# Fitting a minibinder to a YgiT-type zinc finger protein

How does a small protein grip a surface that mixes acidic side chains, exposed strand backbone and greasy patches? Each calls for different chemistry, and every polar group buried must be compensated for the water it loses. That is the problem a bacterial YgiT-type zinc finger domain-containing protein poses for this 86-residue minibinder.

Target: MMKGLITICSECGNKTELREISIAFERKGVRATMSGIPAMVCPNCGEEYVPSGIASTVVDAVSRTIDGTVDLLKQTRMLRRQLVPEGKFAMQECLELALA

Starting binder: GPSDRIYMFNVVMPSRFENITLKVTMFLNENGDLLDFFVRIYRGYQRERARRAAERARRRFARLSPRLRAKAAAHAAAIARRLVGQ

This is the structural model for those sequences.
Amino acid sequence: MMKGLITICSECGNKTELREISIAFERKGVRATMSGIPAMVCPNCGEEYVPSGIASTVVDAVSRTIDGTVDLLKQTRMLRRQLVPEGKFAMQECLELALA
Amino acid sequence: GPSDRIYMFNVVMPSRFENITLKVTMFLNENGDLLDFFVRIYRGYQRERARRAAERARRRFARLSPRLRAKAAAHAAAIARRLVGQ
């Protein structure tokens, strides 16, 4: 029994490989891309299996970062209108996060 | 089979993100203990692959004893609390 790693793809039965992947997460008009995420990847079918501890940490960290960004944008909206009356607002905020 | 037998379950989880479908792959022993789990993350363009994988998982799930299904459901609920925050 392999602890913490899936060595055989559950969909096609081929051997998985440990790789680093990049995932973009979108919520409330914010896009946060996290890179350097360890995952067992099936080279045959492309399934990406993120270990449980890593997945929980990534989802939580990204969610908190996005929520904090949204709150800041809300708090500053009125001030930005006063400072830049003719400016255009970005429709989506993009964040880059890296584990490696 | 023998006491070494490992059962695999797939469950779609609520997602806090608009562009992603989360799927959890759990591994249980014959007693229903959770040995480990992994999270699969499907981007929007992968939706059809996720649907086909879910269909295969449902067929495998239906062949399990009610006891193992109940254990799997309990583990899925616990995992959802960890991943979704409630």
């Amino acid at each position: 029994m392999m602890k913490g790693l899936i060595t055989i793809c559950s969909e096609c039965g081929n051997k998985t490989e440990l790789r680093e992947i990049s995932i973009a997460f979108e919520r409330k008009g914010v896009r946060a891309t996290m890179s350097g995420i360890p995952a067992m990847v099936c080279p045959n079918c492309g399934e990406e299996y993120v270990p449980s501890g890593i997945a929980s940490t990534v989802v939580d960290a990204v969610s908190r970062t996005i929520d904090g960004t949204v709150d800041l944008l809300k708090q500053t909206r009125m001030l930005r209108r006063q400072l830049v009356p003719e400016g255009k607002f970005a429709m989506q905020e993009c964040l880059e996060l890296a584990l490696a | 089979g023998p006491s070494d037998r490992i059962y695999m379950f797939n469950v779609v989880m609520p997602s806090r993100f608009e562009n992603i479908t989360l799927k959890v792959t759990m591994f249980l022993n014959e007693n229903g203990d959770l040995l480990d789990f992994f999270v699969r993350i499907y981007r929007g363009y992968q939706r059809e692959r996720a649907r086909r994988a879910a269909e295969r998982a449902r067929r495998r799930f239906a062949r399990l004893s009610p006891r193992l299904r109940a254990k799997a459901a309990a583990h899925a609920a616990a995992i959802a609390r960890r991943l979704v925050g409630q």

All structures and binding effects here are computed predictions, with no experimental measurement behind them. Each design modifies the template, meaning the best variant so far.

## I20G, R40E and Y42M

Q: Should I prioritize I20G, R40E and Y42M when choosing binders to make?

A: Yes, predicted binding rises. The binder's loop residue 20 loses contact with target Phe25, which binder Ile41 now touches. On the binder's third strand, Glu40 trades a salt bridge to target Glu47 for a like-charge pairing, and Met42 gives up tyrosine's hydrogen bond to that glutamate. These mostly unfavorable changes do not explain the gain, but all three substitutions enter the template.

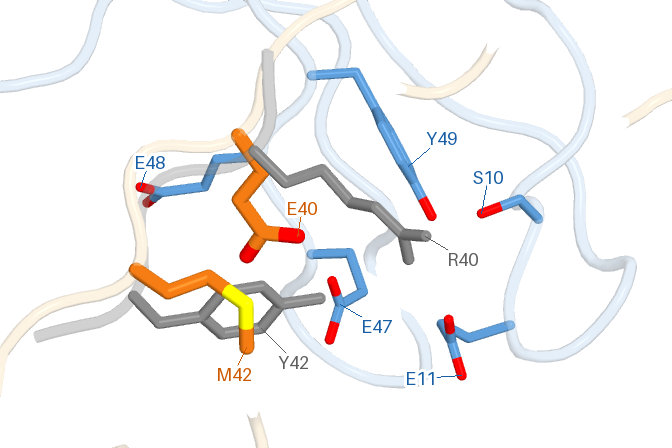
R40E and Y42M near target Glu47 and Glu48, with old side chains gray, new ones orange and target residues blue. Each close-up shows one of several predicted models, with close polar atoms joined by dashes; the text goes by what most predictions agree on, which may be fewer bonds.

## E18K, E40D and L83Q

Q: Will E18K, E40D and L83Q let the binder engage more strongly?

A: No, predicted engagement is far weaker, with no reliable bound arrangement. In the template, loop residue Glu18 hydrogen-bonds to the backbone of target Glu26 and Lys28, Glu40 lies against target Glu47 and Glu48, and helical Leu83 meets target Ser56. No single substitution can be blamed.

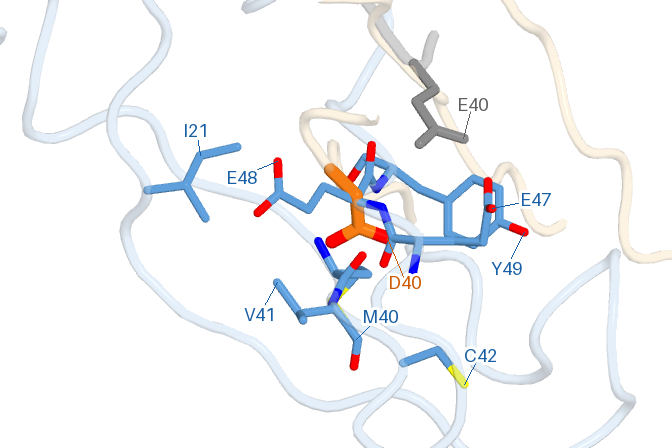
E40D overlaid on the template's pose, near target Glu47, Glu48 and Tyr49.

## F37G, E40I and L83H

Q: Does the F37G, E40I and L83H variant bind more tightly than the template?

A: No, it is predicted to bind much less tightly, and its placement is uncertain. Binder Phe37 normally rests against target Ser52. Glycine removes that ring and may loosen the third strand, though the other substitutions could also matter.

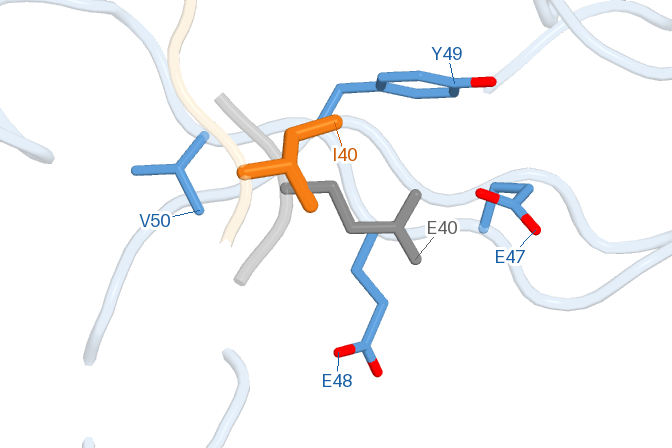
E40I overlaid on the template's pose, beside target Glu47 through Val50.

## K23R

Q: How would K23R change engagement with the target?

A: It sharply weakens predicted engagement. Lys23, on the binder's second strand, forms salt bridges with target Glu11 and Glu47. Arginine keeps the charge yet yields no dependable complex, suggesting that its broader tip fits poorly between these acids.

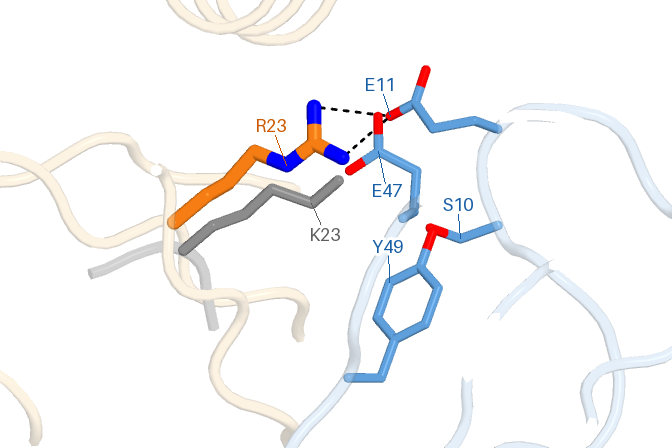
K23R beside target Glu11 and Glu47.

## F17W

Q: Does F17W represent an improvement in binding?

A: No, it is a large predicted regression. The binder's loop residue Phe17 nestles among target Phe25, Arg27, Val59, Val62 and Ile66. Tryptophan may be too bulky for this largely hydrophobic patch, although the variant's position is too uncertain to show how.

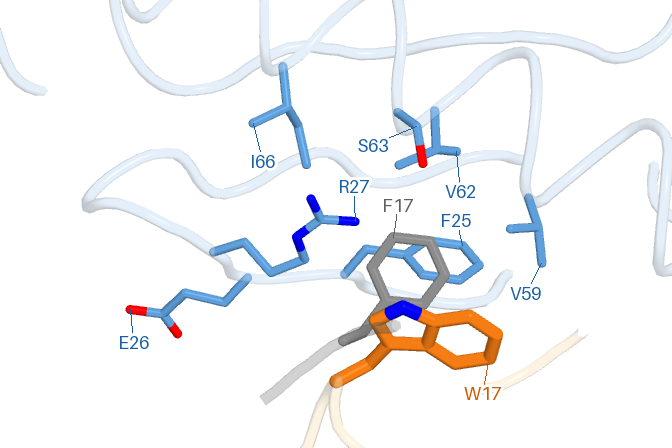
F17W among target Phe25, Val59, Val62 and Ile66.

## R16E and E18K

Q: Should I prioritize R16E with E18K?

A: No, predicted binding falls steeply, leaving no trustworthy docking. Both substitutions reverse charges in the binder's loop. Arg16 has a salt bridge to target Asp60, which glutamate could repel, while Lys18 would sit near target Arg27. Either reversal might be responsible.

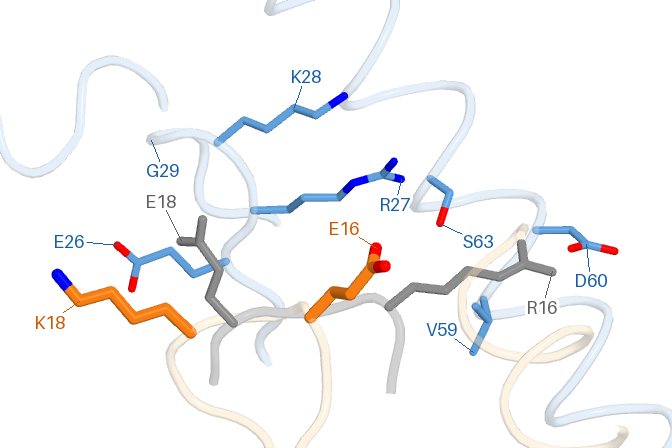
R16E and E18K near target Arg27, Lys28 and Asp60.

## I41F

Q: Will I41F let the binder engage more strongly?

A: Yes, more strongly in the prediction. Ile41, on the binder's third strand, touches target Ile23 and Phe25. Phenylalanine keeps both and also reaches target Val50, Ala55 and Val59, probably filling this nonpolar space better. Although binder Arg16 loses its salt bridge to target Asp60, Phe41 joins the template.

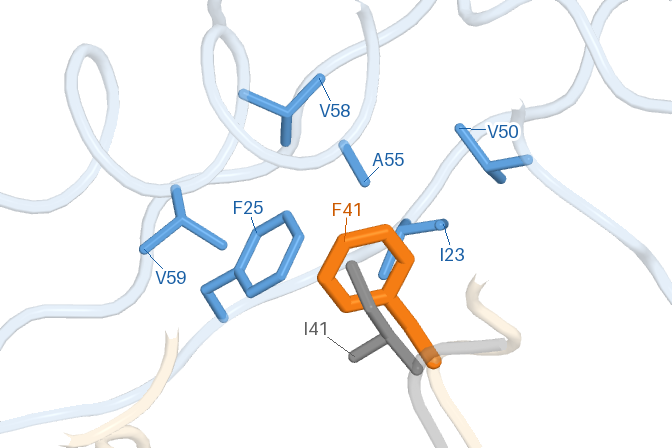
I41F among target Ile23, Phe25, Val50, Ala55 and Val59.

## R16V, E18G and E40R

Q: Does the R16V, E18G and E40R variant bind more tightly?

A: No, its computed binding is far weaker. Binder Val16 loses arginine's hydrogen bond to target Ser63, Gly18 retains only its backbone pairing with target Glu26, and binder Asn19 loses its hydrogen bonds to the target backbone. Arg40 gains a salt bridge to target Glu47, but the loop's loosened grip may be costly.

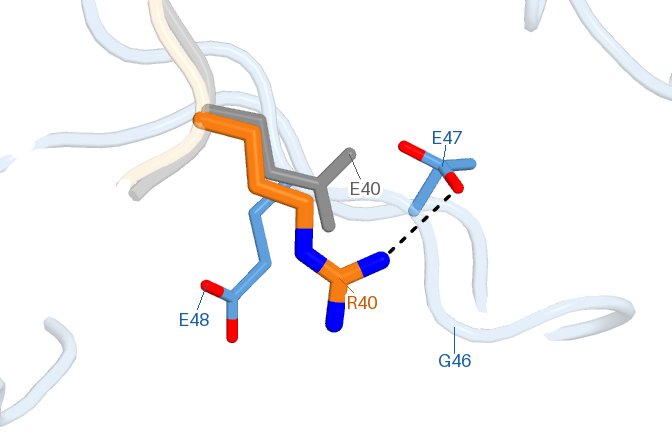
E40R beside target Gly46, Glu47 and Glu48.

## E40R

Q: How would E40R alone change engagement?

A: It weakens predicted engagement. Binder Arg40 forms a salt bridge with target Glu47 but lacks the hydrogen bond Glu40 now makes to the backbone of target Glu48, which may matter more than charge. The drop is smaller than in the previous design, implicating that design's loop substitutions too.

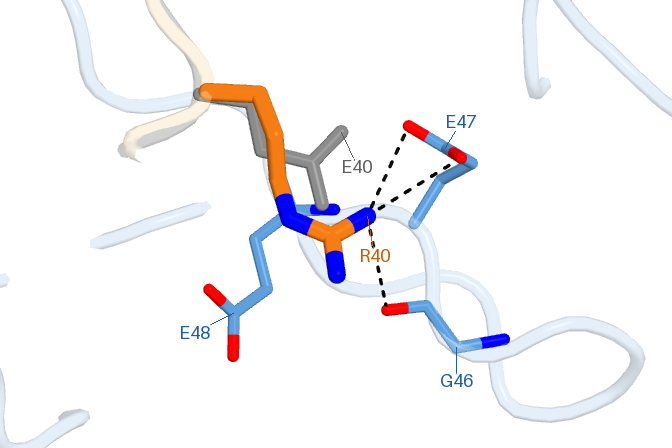
E40R alone, with target Glu47 and Glu48.

## F38Y

Q: Is F38Y an improvement in binding?

A: No, predicted binding is neither better nor worse. On the binder's third strand, either ring lies against target Gly4, Ile6, Tyr49, Val50 and Pro51. Tyrosine adds a hydrogen bond to the backbone of target Leu5, perhaps just repaying the cost of taking its hydroxyl out of water. The template keeps Phe38.

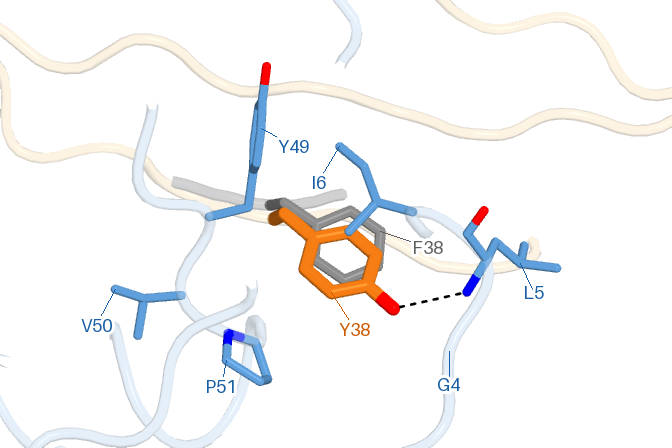
F38Y near target Leu5, Ile6, Tyr49 and Pro51.

## F37L, R49K and A53R

Q: Should I prioritize F37L, R49K and A53R?

A: No, expected binding drops greatly, and no credible complex emerges. In the template, Phe37 contacts target Ser52, while on the first helix Arg49 pairs with target Glu47 and Ala53 has no lasting partner. Their effects cannot be separated.

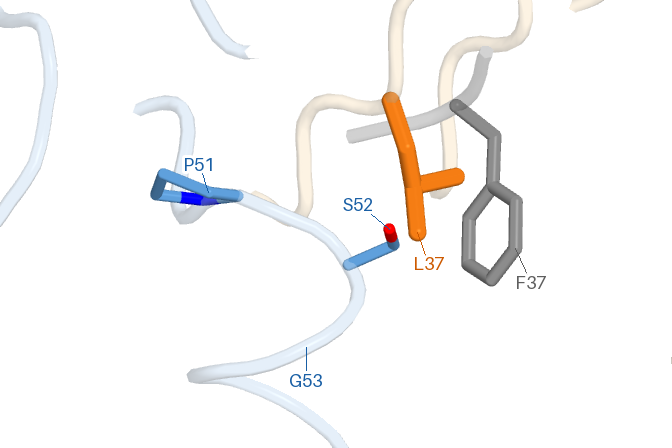
F37L overlaid on the template's pose, near target Pro51 and Ser52.

## K23Y

Q: Will K23Y let the binder engage more strongly?

A: No, much less strongly as modelled. Binder Tyr23 only grazes target Glu11, and lysine's salt bridges to target Glu11 and Glu47 disappear. Together with K23R, this suggests the position needs both positive charge and lysine's slim shape.

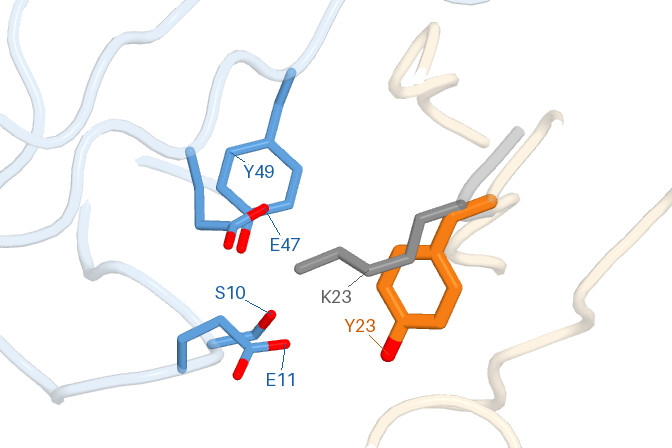
K23Y near target Glu11, Glu47 and Tyr49.

## F17S

Q: Does the F17S variant bind more tightly than the template?

A: No, it is predicted to bind less tightly. Binder Ser17 no longer reaches target Val59, Val62 or Ile66, and its loop neighbors Glu18 and Asn19 lose hydrogen bonds. Serine seems too small and polar for a patch where tryptophan seems too large.

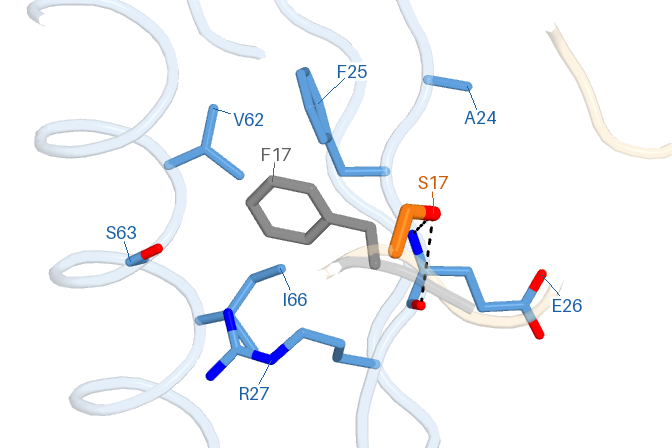
F17S near target Phe25, Arg27, Val62 and Ile66.

## E40T and M42Y

Q: How would E40T with M42Y change engagement?

A: The pair strengthens predicted engagement. Binder Thr40 keeps the hydrogen bond to the backbone of target Glu48 without placing a negative charge beside target Glu47. The restored Tyr42 hydrogen-bonds to that same Glu47. Both plausibly suit this acidic strand, though neither is tested alone, and both enter the template.

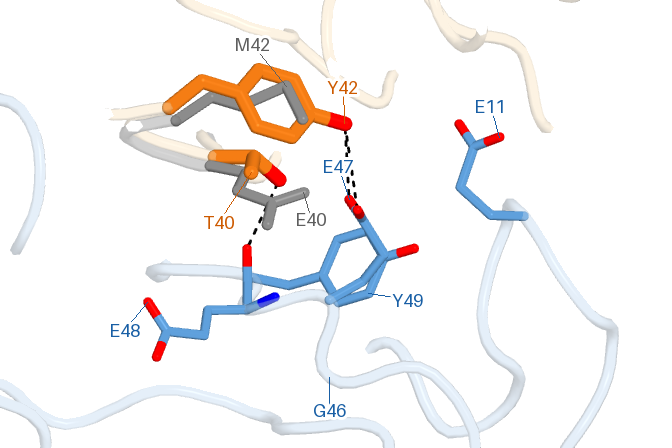
E40T and M42Y beside target Glu47 and Glu48.

## D36K

Q: Does D36K improve binding?

A: No, computed binding stays about the same. Asp36, on the binder's third strand, hydrogen-bonds to target Ser52, whereas lysine merely brushes target Gly4 and Leu5. That bond appears dispensable, but the template is unchanged.

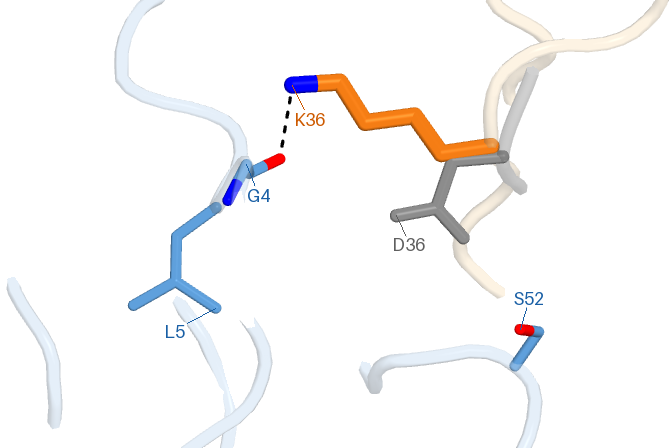
D36K near target Gly4, Leu5 and Ser52.

## M8G

Q: Should I prioritize M8G?

A: There is no particular reason to, as predicted binding is essentially unchanged. Met8, on the binder's first strand, touches target Ser10, and glycine loses that contact. It apparently contributes little, and Met8 stays.

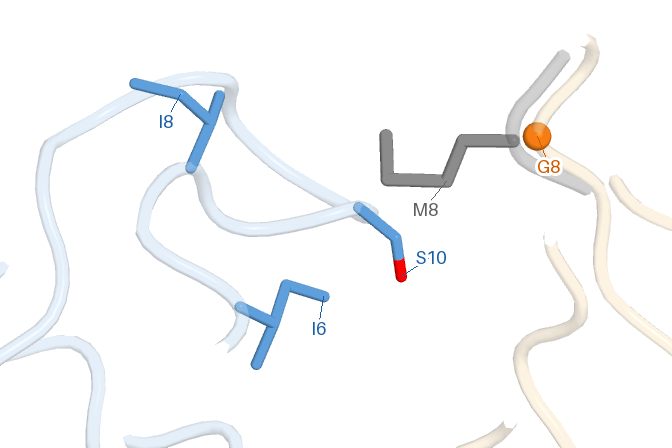
M8G near target Ile6, Ile8 and Ser10.

## What this target wants

The best design is the one made with E40T and M42Y. It differs from the start by I20G, R40T and I41F, and its predicted binding is far better.

Final binder: GPSDRIYMFNVVMPSRFENGTLKVTMFLNENGDLLDFFVTFYRGYQRERARRAAERARRRFARLSPRLRAKAAAHAAAIARRLVGQ

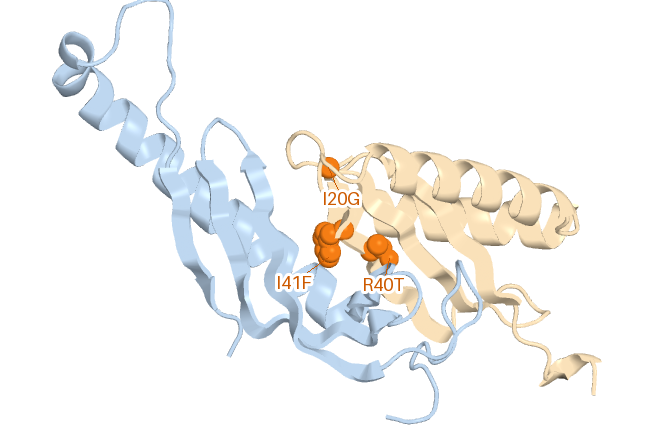
The final complex, with the target pale blue, the binder pale orange and side chains that differ from the start as orange spheres.

The predictions favor a binder whose third strand pairs, through the backbone of residues 37 and 39, with target Ser52 and Val50. Aromatic side chains supply the packing: phenylalanine at binder positions 17 and 41, and phenylalanine or tyrosine at 38. Facing the target's acids, they favor lysine at 23 and the combination of Thr40 and Tyr42. Binder positions 8 and 36 tolerate the substitutions tried.

The predictions argue against tryptophan or serine at 17, arginine or tyrosine at 23, and changing Arg16 and Glu18 together. They also disfavor arginine at 40 despite its salt bridge: on this surface, opposite charge seems to help only where the side chain also fits.